The target was the sulfur reduction protein DsrE from an endosymbiont of Galathealinum brachiosum.

Target sequence: MVLGLLLITNGYKEDVIGLIKAGLNKGHTVNVFMMDEGVFYCQDKDIVALNDSDKISMSLCDRSCHLRGITAEMIPQSITEGSQLQNAMMHNAADRIINI

Starting minibinder sequence: QRRREAEEAIESGEFPVTEESFEKARKILEEDFGAEIIKKVLERLSDENLIFILFDFYAKGLL

All structures and binding effects described here, however plausible, were computed rather than measured.

## Trial 1: I28V+E31A+D56Q+K60F

In helix 2 of the starting binder, I28 and E31 only grazed target R96 and K26, respectively. In helix 4, D56 rested against target I97 and K60 against target D95. With I28V+E31A+D56Q+K60F, the binder was predicted to hold the target far less firmly.

The variant could not be placed reliably on the target. Replacing a lysine beside an acidic residue with a nonpolar ring may have been costly, but no substitution could be blamed individually. The starting design remained the running best.

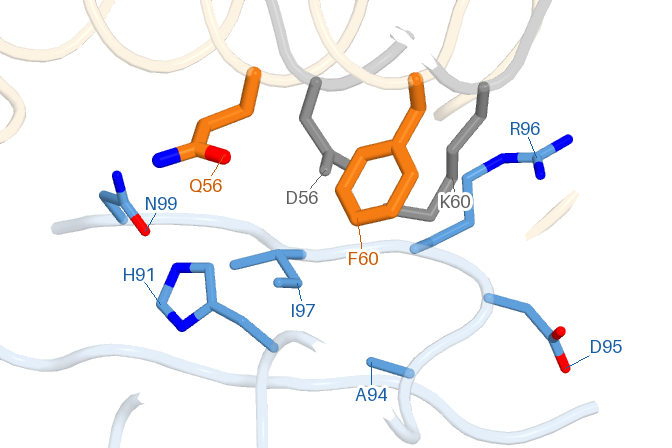
Binder K60F and D56Q near target H91, D95, I97 and N99, with old side chains in gray, new ones in orange and target residues in blue. These views use one predicted model apiece and draw its polar contacts as dashes; only those that persist from model to model count as bonds in the text.

## Trial 2: I53T

Binder I53, in helix 4, lay against target I98. The I53T variant gave a large gain in predicted affinity and became the running best.

T53 kept that contact and added hydrogen bonds to target N99, including its backbone. Threonine is branched like isoleucine but carries a hydroxyl, which probably suited a site where nonpolar and polar groups lay side by side. Elsewhere, binder R2 gained a hydrogen bond to target N99, and binder I28 settled against target R96. Binder D32 shifted from target M1 to L3, while binder F33 lost contact with target M1 and H28.

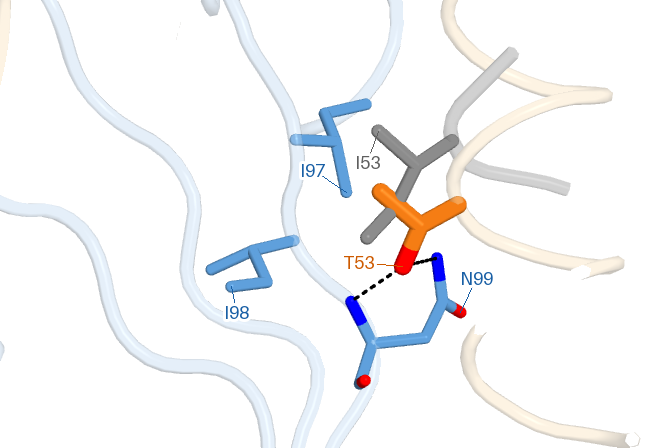
Binder I53T with target I97, I98 and N99.

## Trial 3: F57V

Binder F57, also in helix 4, leaned on target R96. With F57V in place, the binder was expected to bind worse than the running best, and F57 was retained.

V57 made no persistent target contact, probably because valine was too short to reach the arginine. Binder R2 also lost its hydrogen bond to target N99. Among other rearrangements, binder L29 met target R96 and binder F52 formed a backbone hydrogen bond with target N99, apparently without making up the loss.

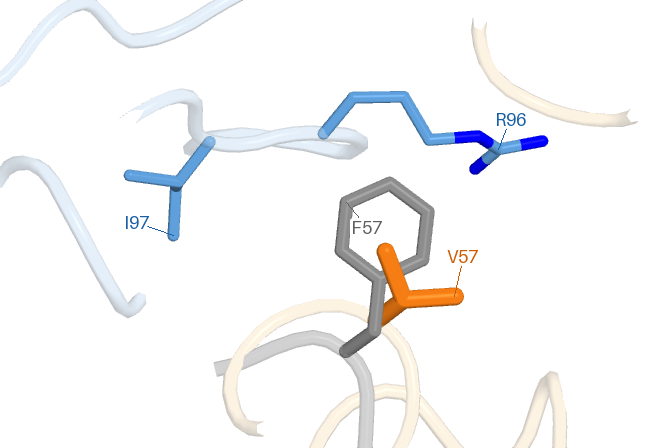
Binder F57V with target R96 and I97.

## Trial 4: D32S+F33M+I37Y+R44K

In helix 2, binder D32 touched target L3, formed a backbone hydrogen bond with target H28 and made a salt bridge with target R96. Binder F33 covered target L3, L5, L19, A22 and G23. In helix 3, binder I37 met target G18 and L19, while binder R44 had a backbone hydrogen bond with target Y12 and a salt bridge with target D15. Introducing D32S+F33M+I37Y+R44K produced a steep decline in modelled binding, and the set was discarded.

S32 kept the backbone bond but lost the salt bridge and moved from target L3 to M1. M33 no longer reached target L5, Y37 lost target L19, and K44 preserved both of the arginine's interactions. Binder T53 and K60 also lost packing contacts. Poorer coverage of the target's hydrophobic patch may have contributed, although the effects could not be separated.

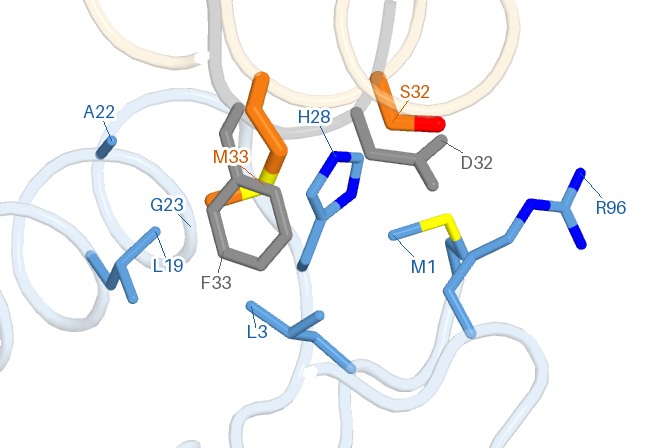
Binder F33M and D32S with target M1, L3, L19, A22, G23, H28 and R96.

## Trial 5: F33S+F52Y+K60Q+L62I

Binder F33 occupied the hydrophobic patch around target L3, and binder F52, in helix 4, lay against target N99. Binder K60 hydrogen-bonded to the backbone of target H91 and A94 and touched target D95 and I97. Binder L62, in the terminal loop, met target R96. F33S+F52Y+K60Q+L62I was predicted to leave the binder far less able to bind, and the running best was unchanged.

No dependable bound arrangement emerged. A small, polar serine would probably have left the patch uncovered, but the accompanying substitutions could also have been responsible.

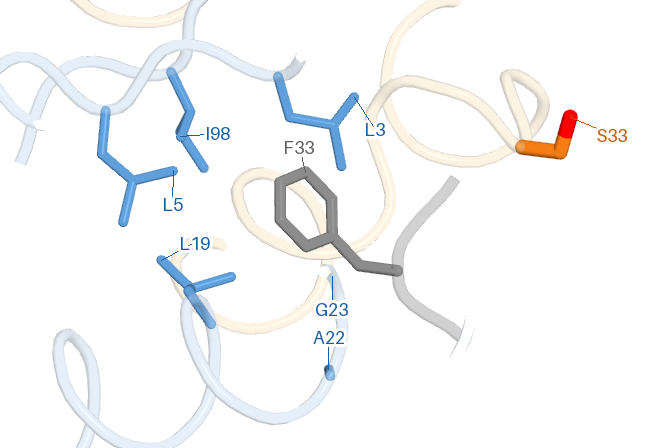
Binder F33S, overlaid on the earlier design's pose, with target L3, L5, L19, A22, G23 and I98.

## Trial 6: L29A+E31Q+F33L+F52D

Binder L29 and E31, in helix 2, made only glancing contact with target I98 and K26, respectively. Binder F33 sat on the hydrophobic patch and binder F52 on target N99. With L29A+E31Q+F33L+F52D, the binder's computed hold on the target was much weaker, and none of these substitutions was kept.

The complex was too uncertain for contacts to be assigned. L29A, F33L and F52D all removed nonpolar bulk, which may have undermined the interface or the packing of the binder's own helices.

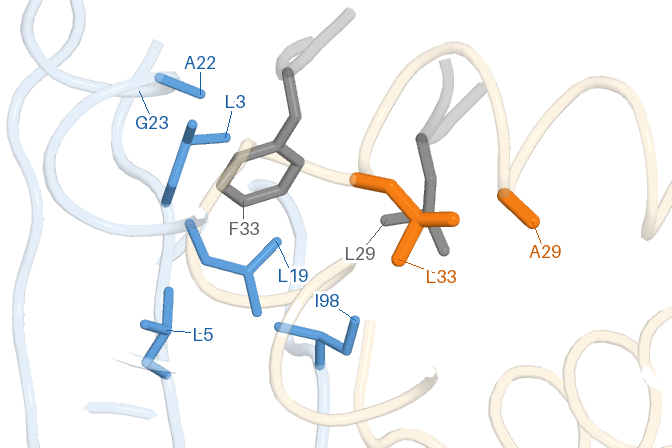
Binder F33L and L29A, superimposed on the earlier design's pose, with target L3, L5, L19, A22, G23 and I98.

## Trial 7: Q1N+A6M+D32A+F33Y

Binder Q1, at the N terminus, and A6, in helix 1, had no lasting target contacts. Binder D32 engaged target L3, H28 and R96, next to binder F33 on the hydrophobic patch. The Q1N+A6M+D32A+F33Y variant showed a gain in predicted affinity and became the running best, with I53T carried forward.

Y33 lay against target L3, A22, G23 and H28 and hydrogen-bonded to that histidine. A32 gave up the salt bridge and only brushed target M1, K26 and H28, while N1 and M6 stayed out of the interface. Binder L29 and L45 gained contacts with target I98 and Y12, respectively, whereas binder I37, T53 and D56 lost theirs with target L19, I98 and H91. Tyrosine plausibly helped by keeping an aromatic ring on the patch and offering a hydroxyl to its polar rim, but it was not tested alone.

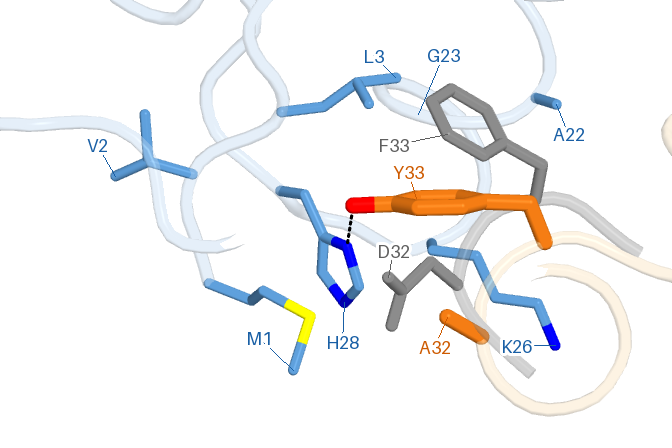
Binder F33Y and D32A with target M1, L3, A22, G23, K26 and H28.

## Trial 8: I51T

Binder I51, in helix 4, had no regular contact with the target. With I51T in place, the binder was expected to bind about as well as the running best, which was kept.

T51 likewise stayed clear of the target, so its hydroxyl presumably had no partner across the interface.

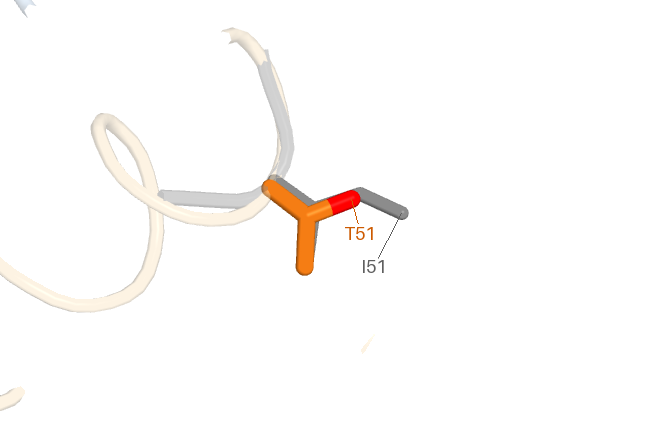
Binder I51T, with no target residue near enough to be drawn.

## Trial 9: R2E

Binder R2, in helix 1, hydrogen-bonded to target N99. Introducing R2E brought a large decline in predicted binding, and R2 was retained.

E2 bonded to target H91 instead. Binder D56 also regained a hydrogen bond to that histidine, and binder I37 again touched target L19. These additions apparently could not replace the arginine's link to target N99, although the charge reversal may also have mattered.

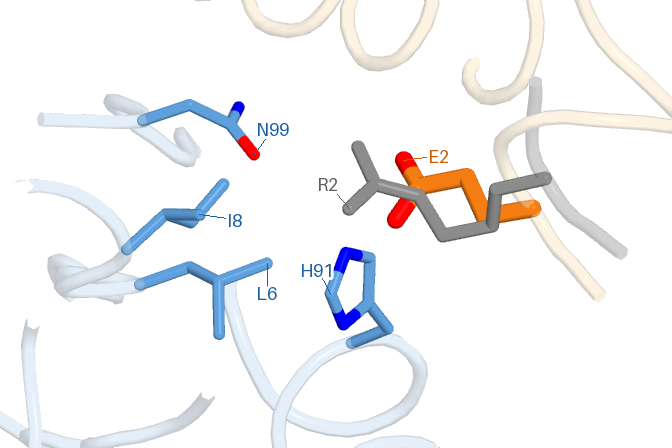
Binder R2E with target L6, I8, H91 and N99.

## Trial 10: F52M

Binder F52 rested on target N99 from helix 4. The F52M variant was predicted to be about as able to bind as the running best and was not adopted.

M52 preserved the contact and added a backbone hydrogen bond with target N99, while binder R2 came against target H91. A flexible nonpolar side chain thus seemed to serve as well as the ring.

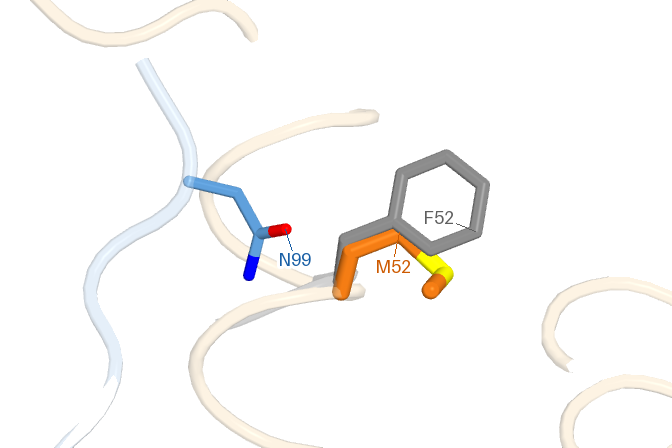
Binder F52M with target N99.

## Trial 11: R2K+F52L+D56L+L62A

Binder R2 and D56 both hydrogen-bonded to target N99, which binder F52 also touched. Binder D56 additionally lay against target I97, and binder L62 against target R96. With R2K+F52L+D56L+L62A, the binder was modelled as holding the target far less firmly, and the running best stood.

No trustworthy placement was obtained. Leucine cannot reproduce aspartate's side-chain hydrogen bonds, and lysine lacks arginine's reach and geometry, so disruption of the polar network around target N99 was one possible cause.

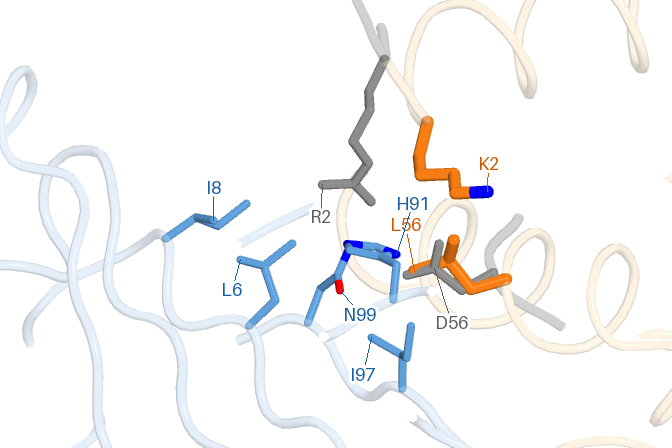
Binder D56L and R2K with target L6, I8, H91, I97 and N99.

## Trial 12: K40R+R44Q+F57H+L62M

In helix 3, binder K40 only skimmed target D15, whereas binder R44 formed a salt bridge with it and a backbone hydrogen bond with target Y12. Binder F57 and L62 both contacted target R96. The K40R+R44Q+F57H+L62M variant showed a large loss of predicted affinity and was set aside.

R40 took up a salt bridge with target D15, and M62 stayed on target R96. However, Q44 scarcely reached target Y12 and D15, and H57 only grazed target R96 and I97. Binder Y33 lost target A22, and binder L45 lost target Y12. The weakened contacts at binder positions 44 and 57 may have outweighed the new salt bridge.

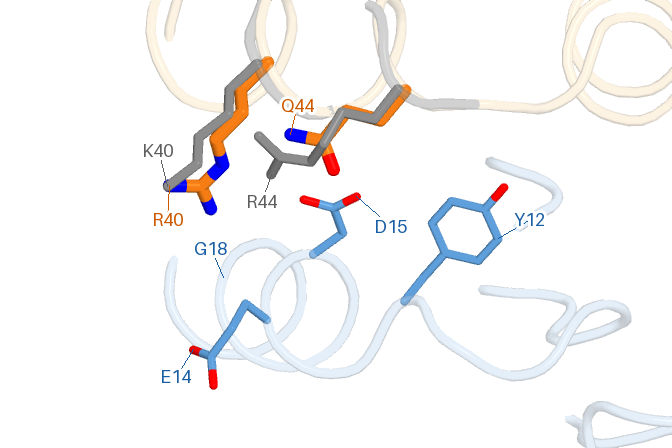
Binder R44Q and K40R with target Y12, E14, D15 and G18.

## Trial 13: R2L

Binder R2, the helix 1 hydrogen-bond partner of target N99, was next replaced by an uncharged residue. With R2L in place, the binder was expected to bind much worse, and the substitution was dropped.

L2 had no stable target contact. As with R2E, binder I37 regained target L19 and binder D56 bonded to target H91. Since neutral and acidic replacements both fared badly, loss of the arginine's interaction was a likelier explanation than repulsion of glutamate alone.

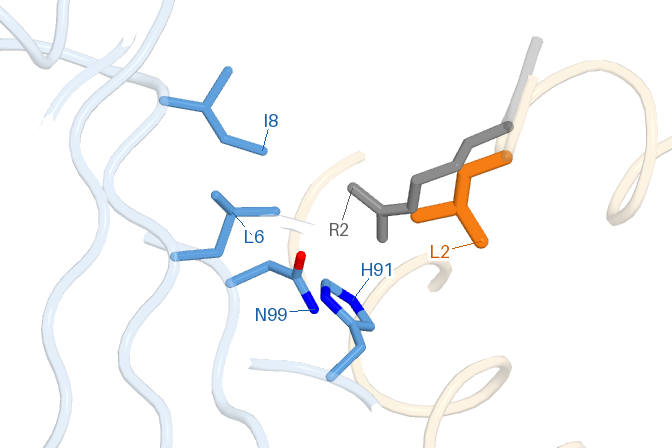
Binder R2L with target L6, I8, H91 and N99.

## Trial 14: S21T

Binder S21, in helix 2, made no sustained target contact. Introducing S21T gave essentially no shift in computed binding, leaving the running best in place.

T21 also stayed off the interface, which probably explained the tolerance. Binder L45 lost its contact with target Y12 at no evident cost.

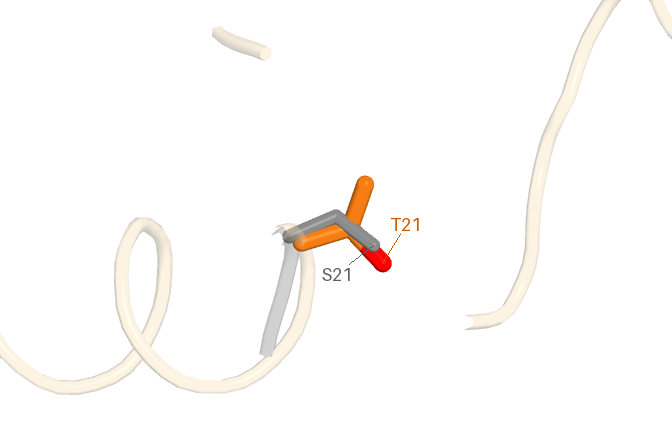
Binder S21T, with no target residue within drawing range.

## Trial 15: Y33E+I37M+D56Q+L62W

Binder Y33 covered target L3, A22 and G23 and hydrogen-bonded to target H28. Binder I37 touched target G18, binder D56 engaged target I97 and N99, and binder L62 met target R96. Y33E+I37M+D56Q+L62W was predicted to leave the binder much less able to bind and was not carried forward.

Its position on the target could not be established. Placing a carboxylate on a largely nonpolar patch was probably unfavorable, although the other substitutions may have shared in the effect.

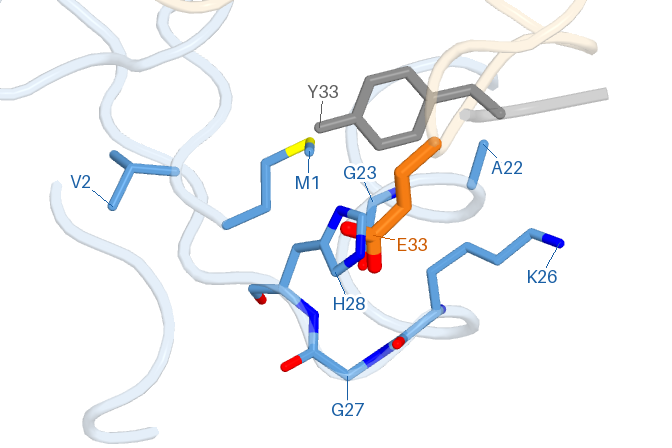
Binder Y33E, overlaid on the earlier design's pose, with target M1, V2, A22, G23, K26 and H28.

## Trial 16: V41T

Binder V41, in helix 3, sat against target D15 and L19. With V41T, the binder was predicted to hold the target about as firmly, and the running best was unchanged.

T41 kept its contact with target D15 and hydrogen-bonded to it, but lost target L19, which binder I37 picked up. The polar gain may have been offset by the cost of partly burying a hydroxyl.

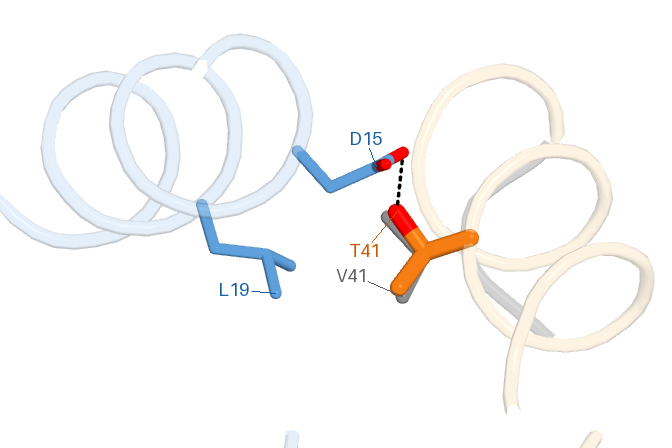
Binder V41T with target D15 and L19.

## Final design and target preferences

The best design overall came from trial 7 and carried Q1N+A6M+D32A+F33Y+I53T. Its predicted binding was far better than that of the starting design, and its interface was modelled with confidence.

Final sequence: NRRREMEEAIESGEFPVTEESFEKARKILEEAYGAEIIKKVLERLSDENLIFTLFDFYAKGLL

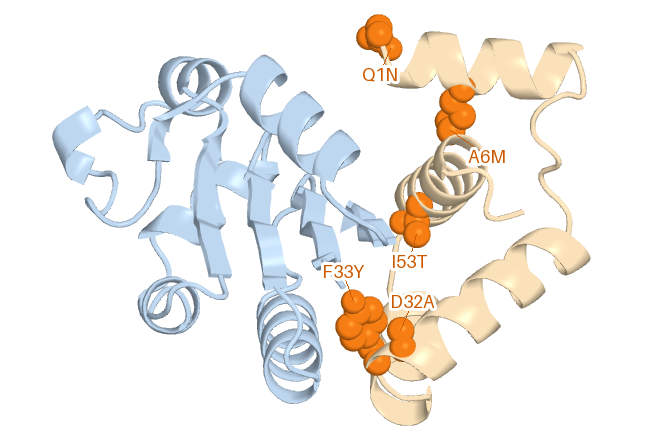
The whole final complex, with the target in pale blue, the binder in pale orange and side chains that differ from the start as orange spheres.

The predictions favored hydrogen-bonding partners around target N99. Single substitutions supported threonine at binder position 53 and arginine at position 2, and binder D56 joined the same network. Nearby, they favored phenylalanine over valine at binder position 57, against target R96.

Combined substitutions gave less direct support to an aromatic residue, preferably tyrosine, at binder position 33, facing target L3, A22, G23 and H28. The same caution applied to binder R44 beside target Y12 and D15, and to binder K60 at the backbone of target H91 and A94. The binder tolerated methionine at position 52 and threonine at 21, 41 and 51, and the best design needed no salt bridge from position 32.

Extra hydrogen bonds did not always improve predicted binding. The predictions favored adding a hydroxyl where it could reach a polar partner while the side chain stayed well packed. They disfavored replacing binder R2, shrinking binder F57, and combinations that removed the ring at position 33 or the charged side chains at positions 44, 56 and 60.